Biochemist: The target is integration host factor subunit alpha, from Pseudomonadota: MSETLTRADLSEAIYSEVGISKVESSQIVDQIFEEMILELVDGNSVKLSSFGSFMVRQKKERIGRNPKTKEEAVIDARRVVVFRASKELKNKIVNE

The starting binder is an antibody Fv: VH: QVQLQQWGAGLLKPSETLSLTCGVYGESLTYYDWSWVRQPPGKRLEWIGEIEDDGSTQYHPSLKSRVTISLDMSKNQFSLNLTSVTAADTAVYFCARIDDFKPNYLDPWGQGTLVTVSS VL: DIQMTQSPSFVSASVGDRVTITCRASQGIKDKLAWYQQKPGKAPKLVIYAVSNLQSGVPSRFSGSGSGTEFTLTISSLQPEDFATYYCQHGGMFSSFGQGTKLEIK

This is the structural model for those sequences.
């Protein structure tokens, strides 16, 4: 089975390394993500040094083509969240 | 800092194909859209078209039948092909990044390439 | 097609003058308006985005305003390095540029 890191795993790491309660550890993780969400909803970036940045793209409307029917249609303007890895993270992934 | 550098042949005969390449340095093609703009001598800037990082394109309607913009993700480059050129296609051609984190404006630009279509 | 018309086509002004350039769109473009500065032999440089936002590294003497179909770029105290041609651009589905305004020192 593939292994996926979750919020619970982050909370457990805080509990194990810092020694505050599991409830407090979970609340800290939740607070971190809530602060990030609030900034992204406002259209701002979230920079995490040596890890990466979350940024919001404000994509303009354009003409798209339905792949099934080949008909052109307007694709509405939209906001998209993207993650951009730092140079340090990219280097660590390449070097294994 | 992101830099765009352009290259390609600058002198063409009528009916040939204009082919320019823009190399992107200091940043991945991913996360931005990419554009070509031209400027005939002494005239206004003219948007040619753009390509999204997923390969989707949009072209100025007057050029749509002759223009192709392409990405090469392995080389971190994008290109412009304009077929069946005439003297009216003589211009300085610029590549540019579309910065849609600052809603859809061109920054930075390549250095420009003068393309002259002679007889 | 949305056509962008700039006025005036030329401005002759002295260092220290206040200069205003107007851009008019053939139909409403909301806040999808940018201003570029281009010096001879160089690529354009972004000055103002989304009508009124100053691009990083651009002096505060530059400002933008407007809405709908009429927009202005103002230089509050002209400096020698501000000689250039200025272009407005709408950033809609099919982008287009104004014809340019050449700013010369008197």
């Amino acid at each position: 089975m593939s292994e996926t890191l979750t919020r619970a795993d982050l909370s457990e790491a805080i509990y194990s390394e810092v020694g505050i309660s599991k409830v407090e550890s979970s609340q800290i993780v939740d607070q971190i993500f809530e602060e990030m969400i609030l900034e992204l909803v406002d259209g701002n970036s979230v920079k995490l040094s040596s890890f990466g940045s979350f940024m919001v793209r404000q994509k303009k409307e354009r003409i798209g083509r339905n792949p099934k029917t080949k008909e052109e249609a307007v694709i509405d303007a939209r906001r998209v969240v993207v993650f951009r890895a730092s140079k340090e993270l990219k280097n660590k992934i390449v070097n294994e | 800092q992101v830099q765009l550098q352009q290259w390609g042949a600058g002198l063409l005969k009528p009916s040939e194909t204009l082919s320019l390449t823009c190399g992107v340095y200091g940043e991945s093609l991913t996360y931005y859209d990419w554009s070509w703009v031209r400027q005939p001598p002494g005239k206004r800037l003219e948007w040619i078209g753009e390509i999204e990082d997923d390969g989707s394109t949009q072209y100025h309607p007057s050029l749509k039948s002759r223009v192709t913009i392409s990405l090469d993700m392995s080389k971190n480059q994008f290109s412009l092909n304009l077929t069946s050129v005439t003297a009216a296609d003589t211009a300085v051609y610029f590549c540019a990044r579309i910065d849609d984190f600052k809603p859809n404006y061109l920054d930075p630009w390549g250095q420009g390439t003068l393309v002259t279509v002679s007889s | 097609d949305i056509q962008m018309t700039q006025s005036p086509s030329f401005v002759s002004a002295s260092v220290g003058d206040r200069v205003t350039i107007t851009c008019r769109a053939s139909q409403g473009i909301k806040d999808k308006l940018a201003w570029y500065q281009q010096k001879p032999g160089k690529a354009p440089k972004l000055v103002i985005y989304a009508v009124s936002n100053l691009q990083s590294g651009v002096p505060s003497r530059f400002s933008g305003s407007g809405s709908g179909t009429e927009f202005t770029l103002t230089i509050s105290s002209l400096q020698p390095e501000d000689f250039a041609t200025y272009y407005c651009q709408h950033g809609g589905m099919f982008s287009s540029f104004g014809q340019g305004t050449k700013l010369e020192i008197k």

Where do they meet?

Structural biologist: Mostly on the target's strands, along M55 to I63 and at E72, V74 and V82 to R84, with K60 and E61 in a loop. The site is rich in basic side chains, with hydrophobic ones among them. Nothing here has been made or assayed, so structures and binding outcomes alike are predictions. I number each chain sequentially and call binder residues heavy or light; the rest are the target's. Each candidate is compared with the parent sequence, the best design so far.

Biochemist: The first candidate has heavy G26V and E27Y, in CDR-H1. Heavy G26 has no steady contact, while heavy E27 forms a salt bridge with R84. What would you anticipate for binding?

Structural biologist: Essentially no predicted change, so the parent stays. Neither new residue holds a contact, which suggests that this salt bridge is dispensable.

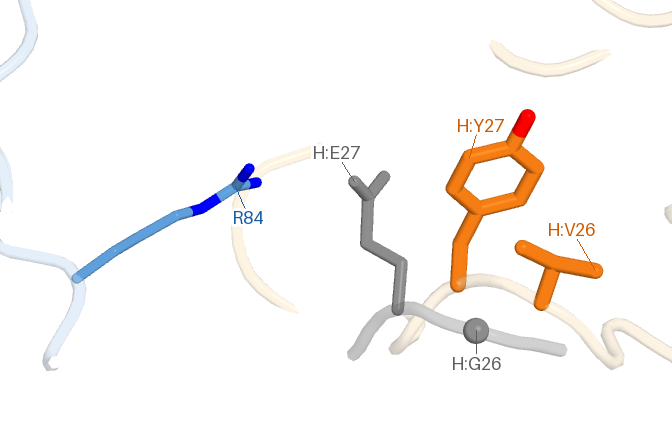
Heavy G26V and E27Y near R84, with old side chains gray, new ones orange and target residues blue. Dashes in these pictures mark polar contacts in a single prediction; some don't hold up in repeat predictions, and the text doesn't count them.

Biochemist: Heavy F101, in CDR-H3, rests against M55, V56, R57 and V82. Does heavy F101I improve affinity?

Structural biologist: No, predicted affinity drops, and the complex has no reliable model. A shorter, branched side chain probably covers that largely hydrophobic patch less well than a flat ring.

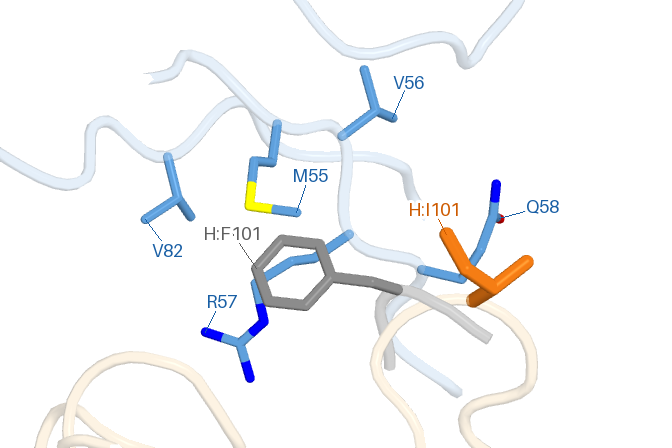
Heavy F101I with target M55, V56, R57 and V82.

Biochemist: Light F94, in CDR-L3, only grazes I63. Is light F94L going to bind worse?

Structural biologist: Yes, it is predicted to, and its placement is uncertain. So faint a contact hardly explains that; perhaps the ring supports the binder's own loops.

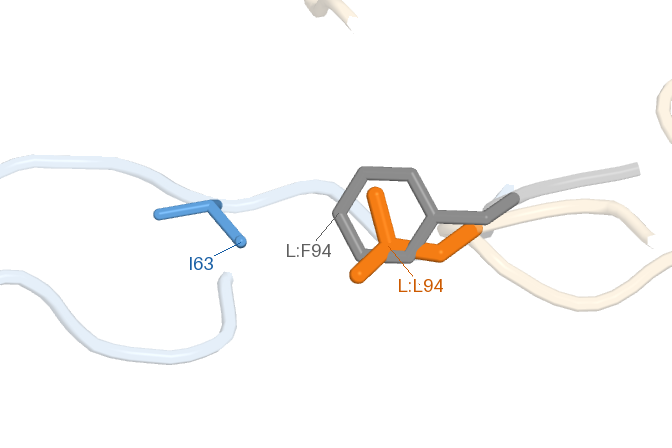
Light F94L with target I63.

Biochemist: Heavy D53, in CDR-H2, makes a salt bridge with R57. Characterise the outcome of heavy D53Q.

Structural biologist: Severely impaired binding in the prediction, with no dependable pose. Glutamine is longer and neutral, so the likely cost is the close charge pairing with R57.

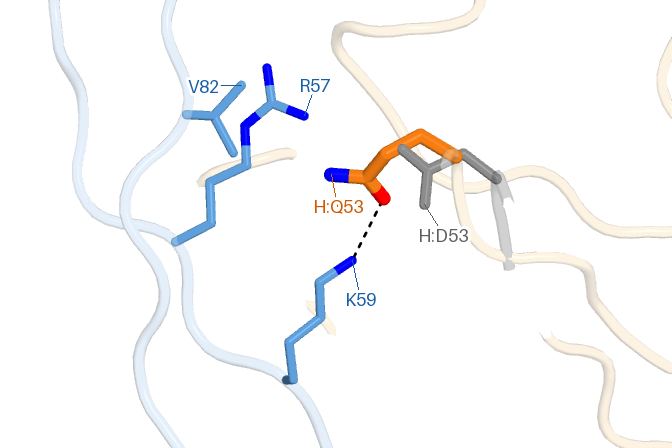
Heavy D53Q with target R57, K59 and V82.

Biochemist: Heavy Y31 lies against R84 and makes a backbone hydrogen bond to R57, and heavy Q58 leans on R62. Tell me what heavy Y31A, Q58Y and F101N together do to affinity.

Structural biologist: They lower predicted affinity sharply, leaving no trustworthy arrangement to inspect. Losing the rings at heavy 31 and 101 could matter, but the mutations can't be judged separately.

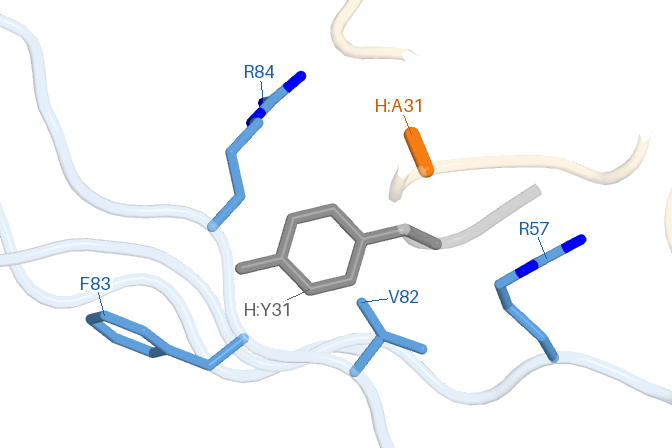
Heavy Y31A with target R57, V82 and R84.

Biochemist: Heavy E50 forms a salt bridge with K60, and heavy S56 brushes R62. What do heavy E50S, S56R and F101Y do to affinity?

Structural biologist: They greatly reduce it in the prediction, and the docking is unclear. Removing an acid and adding an arginine plausibly suits this basic surface poorly. The tyrosine's own effect is hidden.

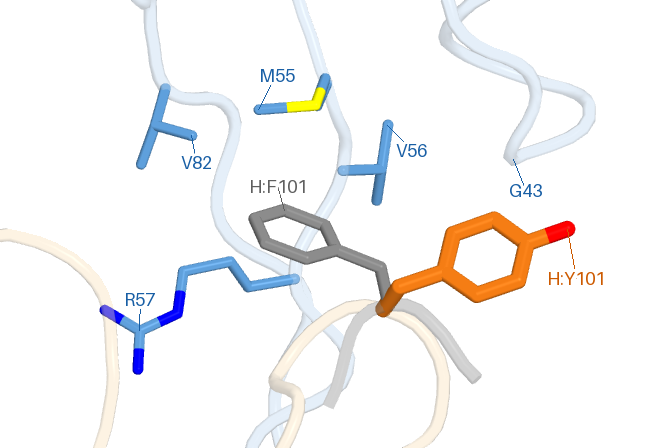
Heavy F101Y, laid onto the earlier design's pose, with target M55, V56, R57 and V82.

Biochemist: Heavy N104 sits against K60. If you combined heavy N104M with heavy Y31R and light F94I, which replace the rings by R84 and I63, what would you anticipate?

Structural biologist: A steep predicted decline, with no settled pose. An arginine near R57 and R84 may be repelled, though either other mutation could contribute.

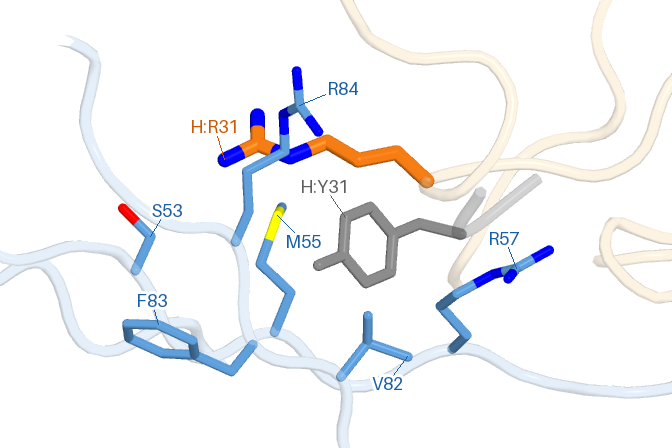
Heavy Y31R with target R57, V82 and R84.

Biochemist: Do heavy E50W and F101D, replacing K60's acidic partner and the ring on M55, improve affinity?

Structural biologist: No, predicted affinity falls a long way, and the binder can't be placed with confidence. I suspect both the loss of the salt bridge and a charge put against a hydrophobic patch.

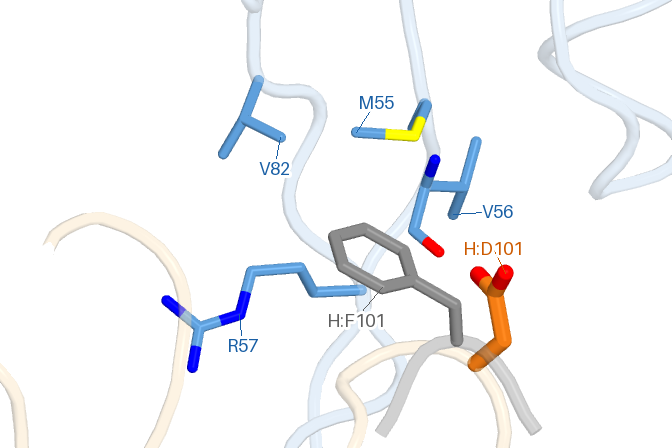
Heavy F101D, laid onto the earlier design's pose, with target M55, V56, R57 and V82.

Biochemist: Heavy Y31L and F101W alter the rings by R84 and M55. Is that variant going to bind worse?

Structural biologist: Yes, much worse by prediction, with no credible geometry. Tryptophan may be too bulky, or leucine a poor substitute against R84; the pair doesn't tell us which.

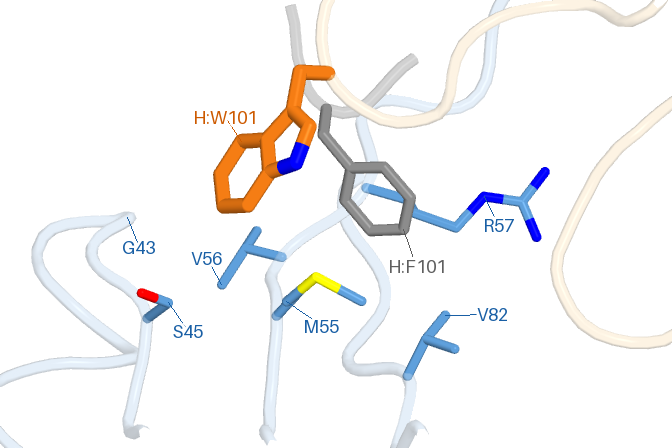
Heavy F101W with target M55, V56, R57 and V82.

Biochemist: Heavy D100 packs and forms a salt bridge with R57, and its backbone bonds to that of Q58. Heavy P103 rests on Q58, and heavy F101 on the M55 patch. Characterise heavy D100S, F101Y and P103A together.

Structural biologist: Improved predicted binding, and this becomes the parent sequence. Heavy S100 hydrogen-bonds to R57 and keeps the backbone pairing. Heavy Y101 covers M55, V56 and R57, though not V82. Heavy A103 makes a backbone hydrogen bond to Q58, perhaps because replacing proline frees an amide NH. No mutation can take sole credit, but tyrosine is evidently acceptable in this setting.

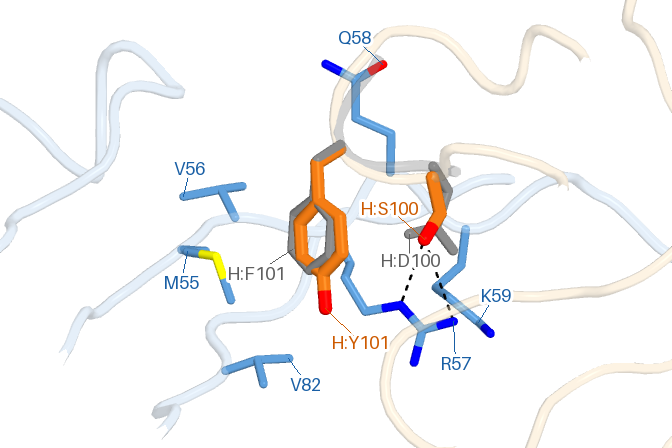
Heavy D100S and F101Y with target M55, V56, R57 and Q58.

Biochemist: In this parent, heavy E50 lies against K60 as well as pairing with its charge. Tell me what heavy E50P does to affinity.

Structural biologist: It lowers predicted affinity drastically, and no convincing pose remains. Every candidate lacking this glutamate fares badly, which points to the salt bridge, although proline may also distort the binder's strand.

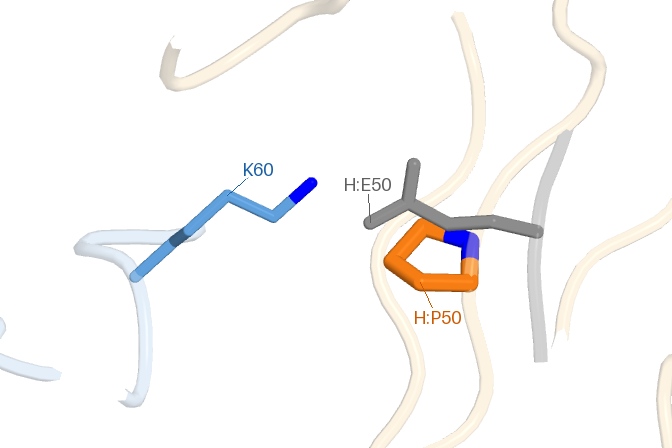
Heavy E50P with target K60.

Biochemist: Light K30, in CDR-L1, makes no lasting contact. What does light K30G do to affinity?

Structural biologist: It leaves predicted affinity about the same, and the parent stands. Glycine makes no contact either; the position is probably too remote to matter.

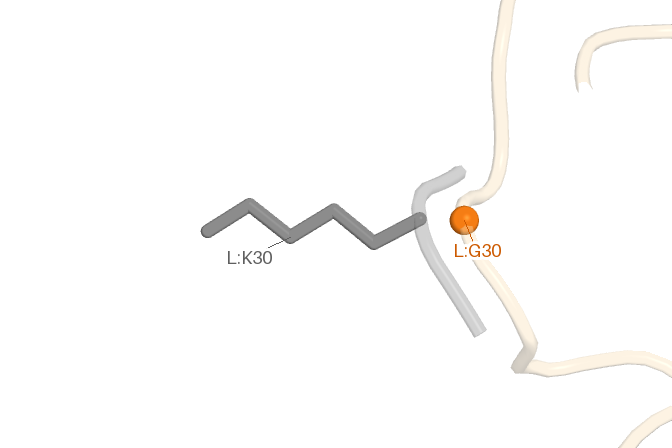
Light K30G, with no target residue close enough to draw.

Biochemist: Heavy Y31 now rests on V82 and R84, and light F94 still skims I63. What would you anticipate from heavy Y31T with light F94Y?

Structural biologist: A predicted decline. Heavy T31 only brushes R57 and R84, while light Y94 skims I63 as before. Heavy Y32 gains a backbone hydrogen bond to R57, apparently too little to compensate. Lost packing at heavy 31 is a plausible cause, but the light mutation may share the blame.

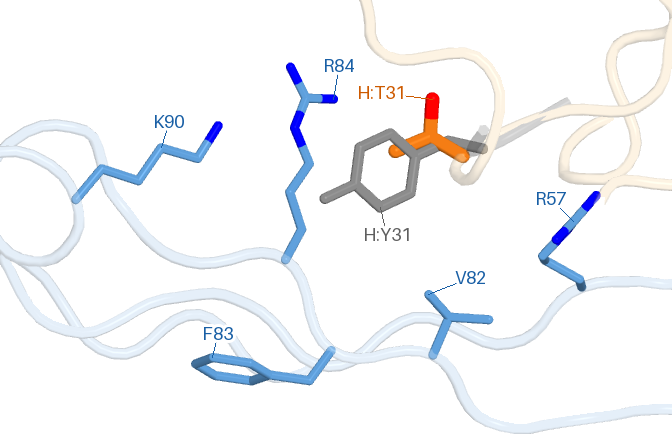
Heavy Y31T with target R57, V82 and R84.

Biochemist: Heavy D53 now bridges to both R57 and K59. Does heavy D53L, with heavy Y31N replacing the ring on V82 and R84, improve affinity?

Structural biologist: No, predicted affinity drops. Heavy N31 keeps R84 but loses V82, heavy L53 holds no contact, and heavy D33 loses its salt bridge with K59. Weaker charge pairing would fit the heavy D53Q result, though reduced packing may contribute.

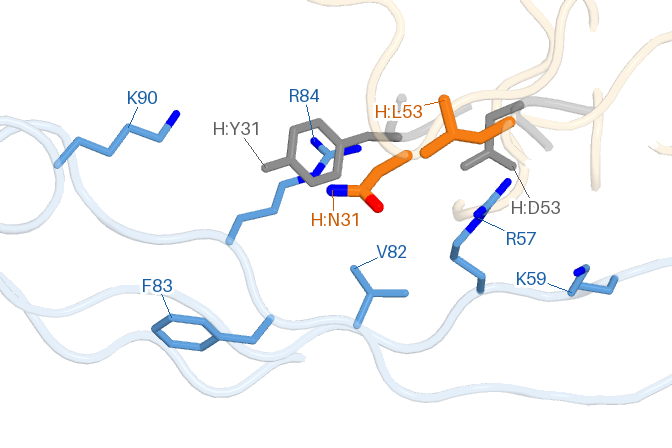
Heavy Y31N and D53L with target R57, K59, V82 and R84.

Biochemist: Heavy A103 has that backbone hydrogen bond to Q58. Is heavy A103S going to bind worse?

Structural biologist: No, about equally in the prediction, so alanine stays. Serine keeps the bond, as one might expect when it involves the main chain.

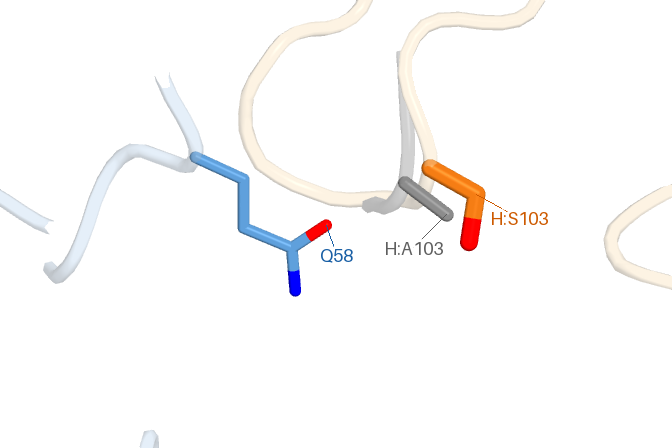
Heavy A103S with target Q58.

Biochemist: Heavy D33, in CDR-H1, forms salt bridges with R57 and K59. Characterise the outcome of heavy D33N.

Structural biologist: Improved predicted binding, giving a new parent. Heavy N33 hydrogen-bonds to R57, and heavy Y32 gains a backbone bond to it. Yet salt bridges also vanish between heavy E52 and R62, and between heavy D53 and K59, so the contacts don't fully explain the gain. Perhaps a neutral amide eases crowding among the binder's acids.

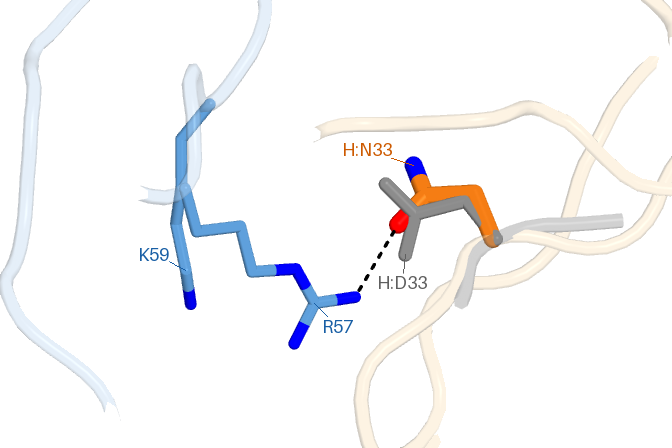
Heavy D33N with target R57 and K59.

Biochemist: Light K30 still has no steady contact. Tell me what light K30G does to affinity in this parent.

Structural biologist: It leaves predicted affinity essentially unchanged and isn't kept. Glycine again makes no contact. The salt bridge from heavy E52 to R62 returns, suggesting that it comes and goes at little cost.

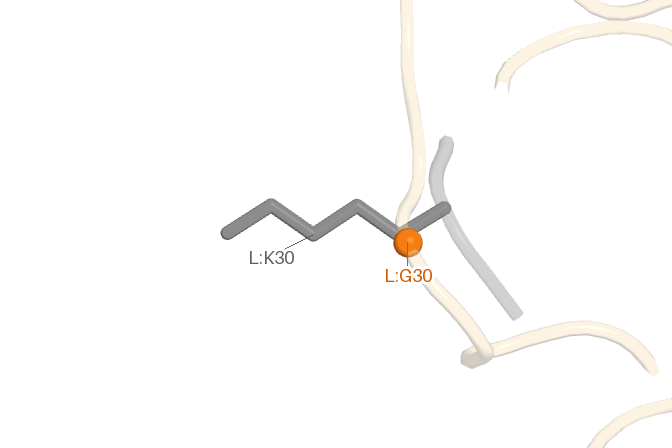
Light K30G, with no target residue near enough to show.

Biochemist: Heavy T30 has no stable contact, and light G91, in CDR-L3, just reaches K60. What do heavy T30S and light G91I do to affinity?

Structural biologist: They raise predicted affinity, and both are carried forward. Heavy S30 still has no contact, and light I91 only grazes K60. Elsewhere, light M93 gains packing against V74, while heavy E50 loses its packing on K60 but retains the salt bridge. Isoleucine might steady CDR-L3, but neither mutation is isolated and their own contacts explain little.

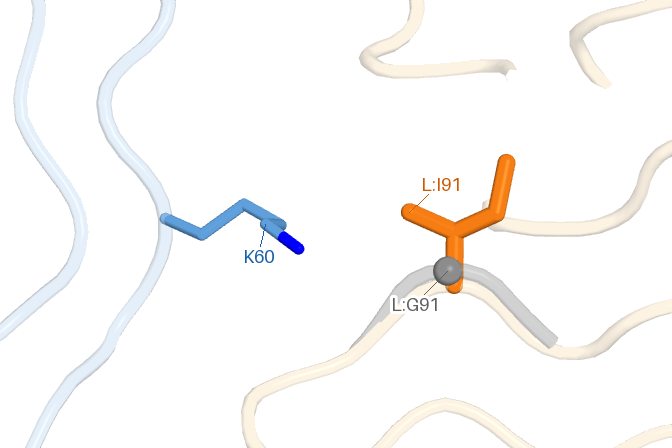
Light G91I with target K60.

Biochemist: Which design is best overall?

Structural biologist: That one, carrying heavy T30S, D33N, D100S, F101Y and P103A with light G91I. It is predicted to bind far better than the start, with moderate confidence in the modelled interface.

Its sequence is: VH: QVQLQQWGAGLLKPSETLSLTCGVYGESLSYYNWSWVRQPPGKRLEWIGEIEDDGSTQYHPSLKSRVTISLDMSKNQFSLNLTSVTAADTAVYFCARIDSYKANYLDPWGQGTLVTVSS VL: DIQMTQSPSFVSASVGDRVTITCRASQGIKDKLAWYQQKPGKAPKLVIYAVSNLQSGVPSRFSGSGSGTEFTLTISSLQPEDFATYYCQHIGMFSSFGQGTKLEIK

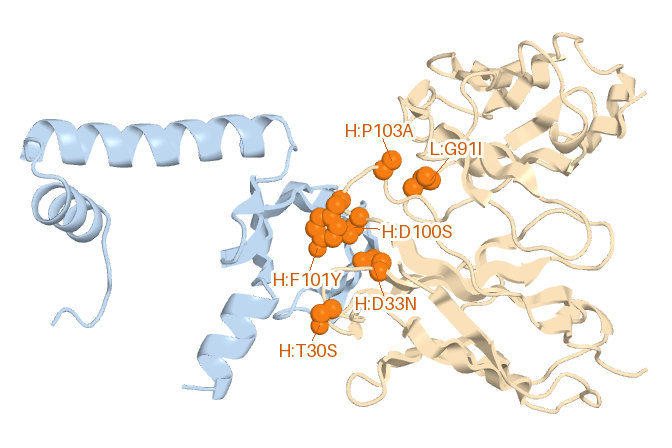
The whole final complex, with the target pale blue, the binder pale orange and side chains that differ from the start as orange spheres.

Biochemist: So what does this target want from a binder?

Structural biologist: The predictions favor acids in particular places: heavy E50 against K60 and heavy D53 against R57. Heavy E52 also pairs with K59, though no candidate changes it. Not every salt bridge is needed. R57 accepts neutral hydrogen-bonding partners at heavy 33 and 100, and the heavy E27 bridge to R84 appears expendable.

They also favor phenylalanine or tyrosine at heavy 101, over M55, V56 and R57, and tyrosine at heavy 31, over V82 and R84, although that position only ever changes alongside others. CDR-H3 pairs with the backbone of Q58, and either alanine or serine serves at heavy 103. Light M93 covers E61 to I63 and V74, with phenylalanine preferred beside it at light 94.

On these predictions, avoid removing the acids at heavy 50 and 53, swapping those aromatic rings for aliphatic or small polar side chains, or adding arginine opposite the target's basic residues, though that last warning rests on combined mutations.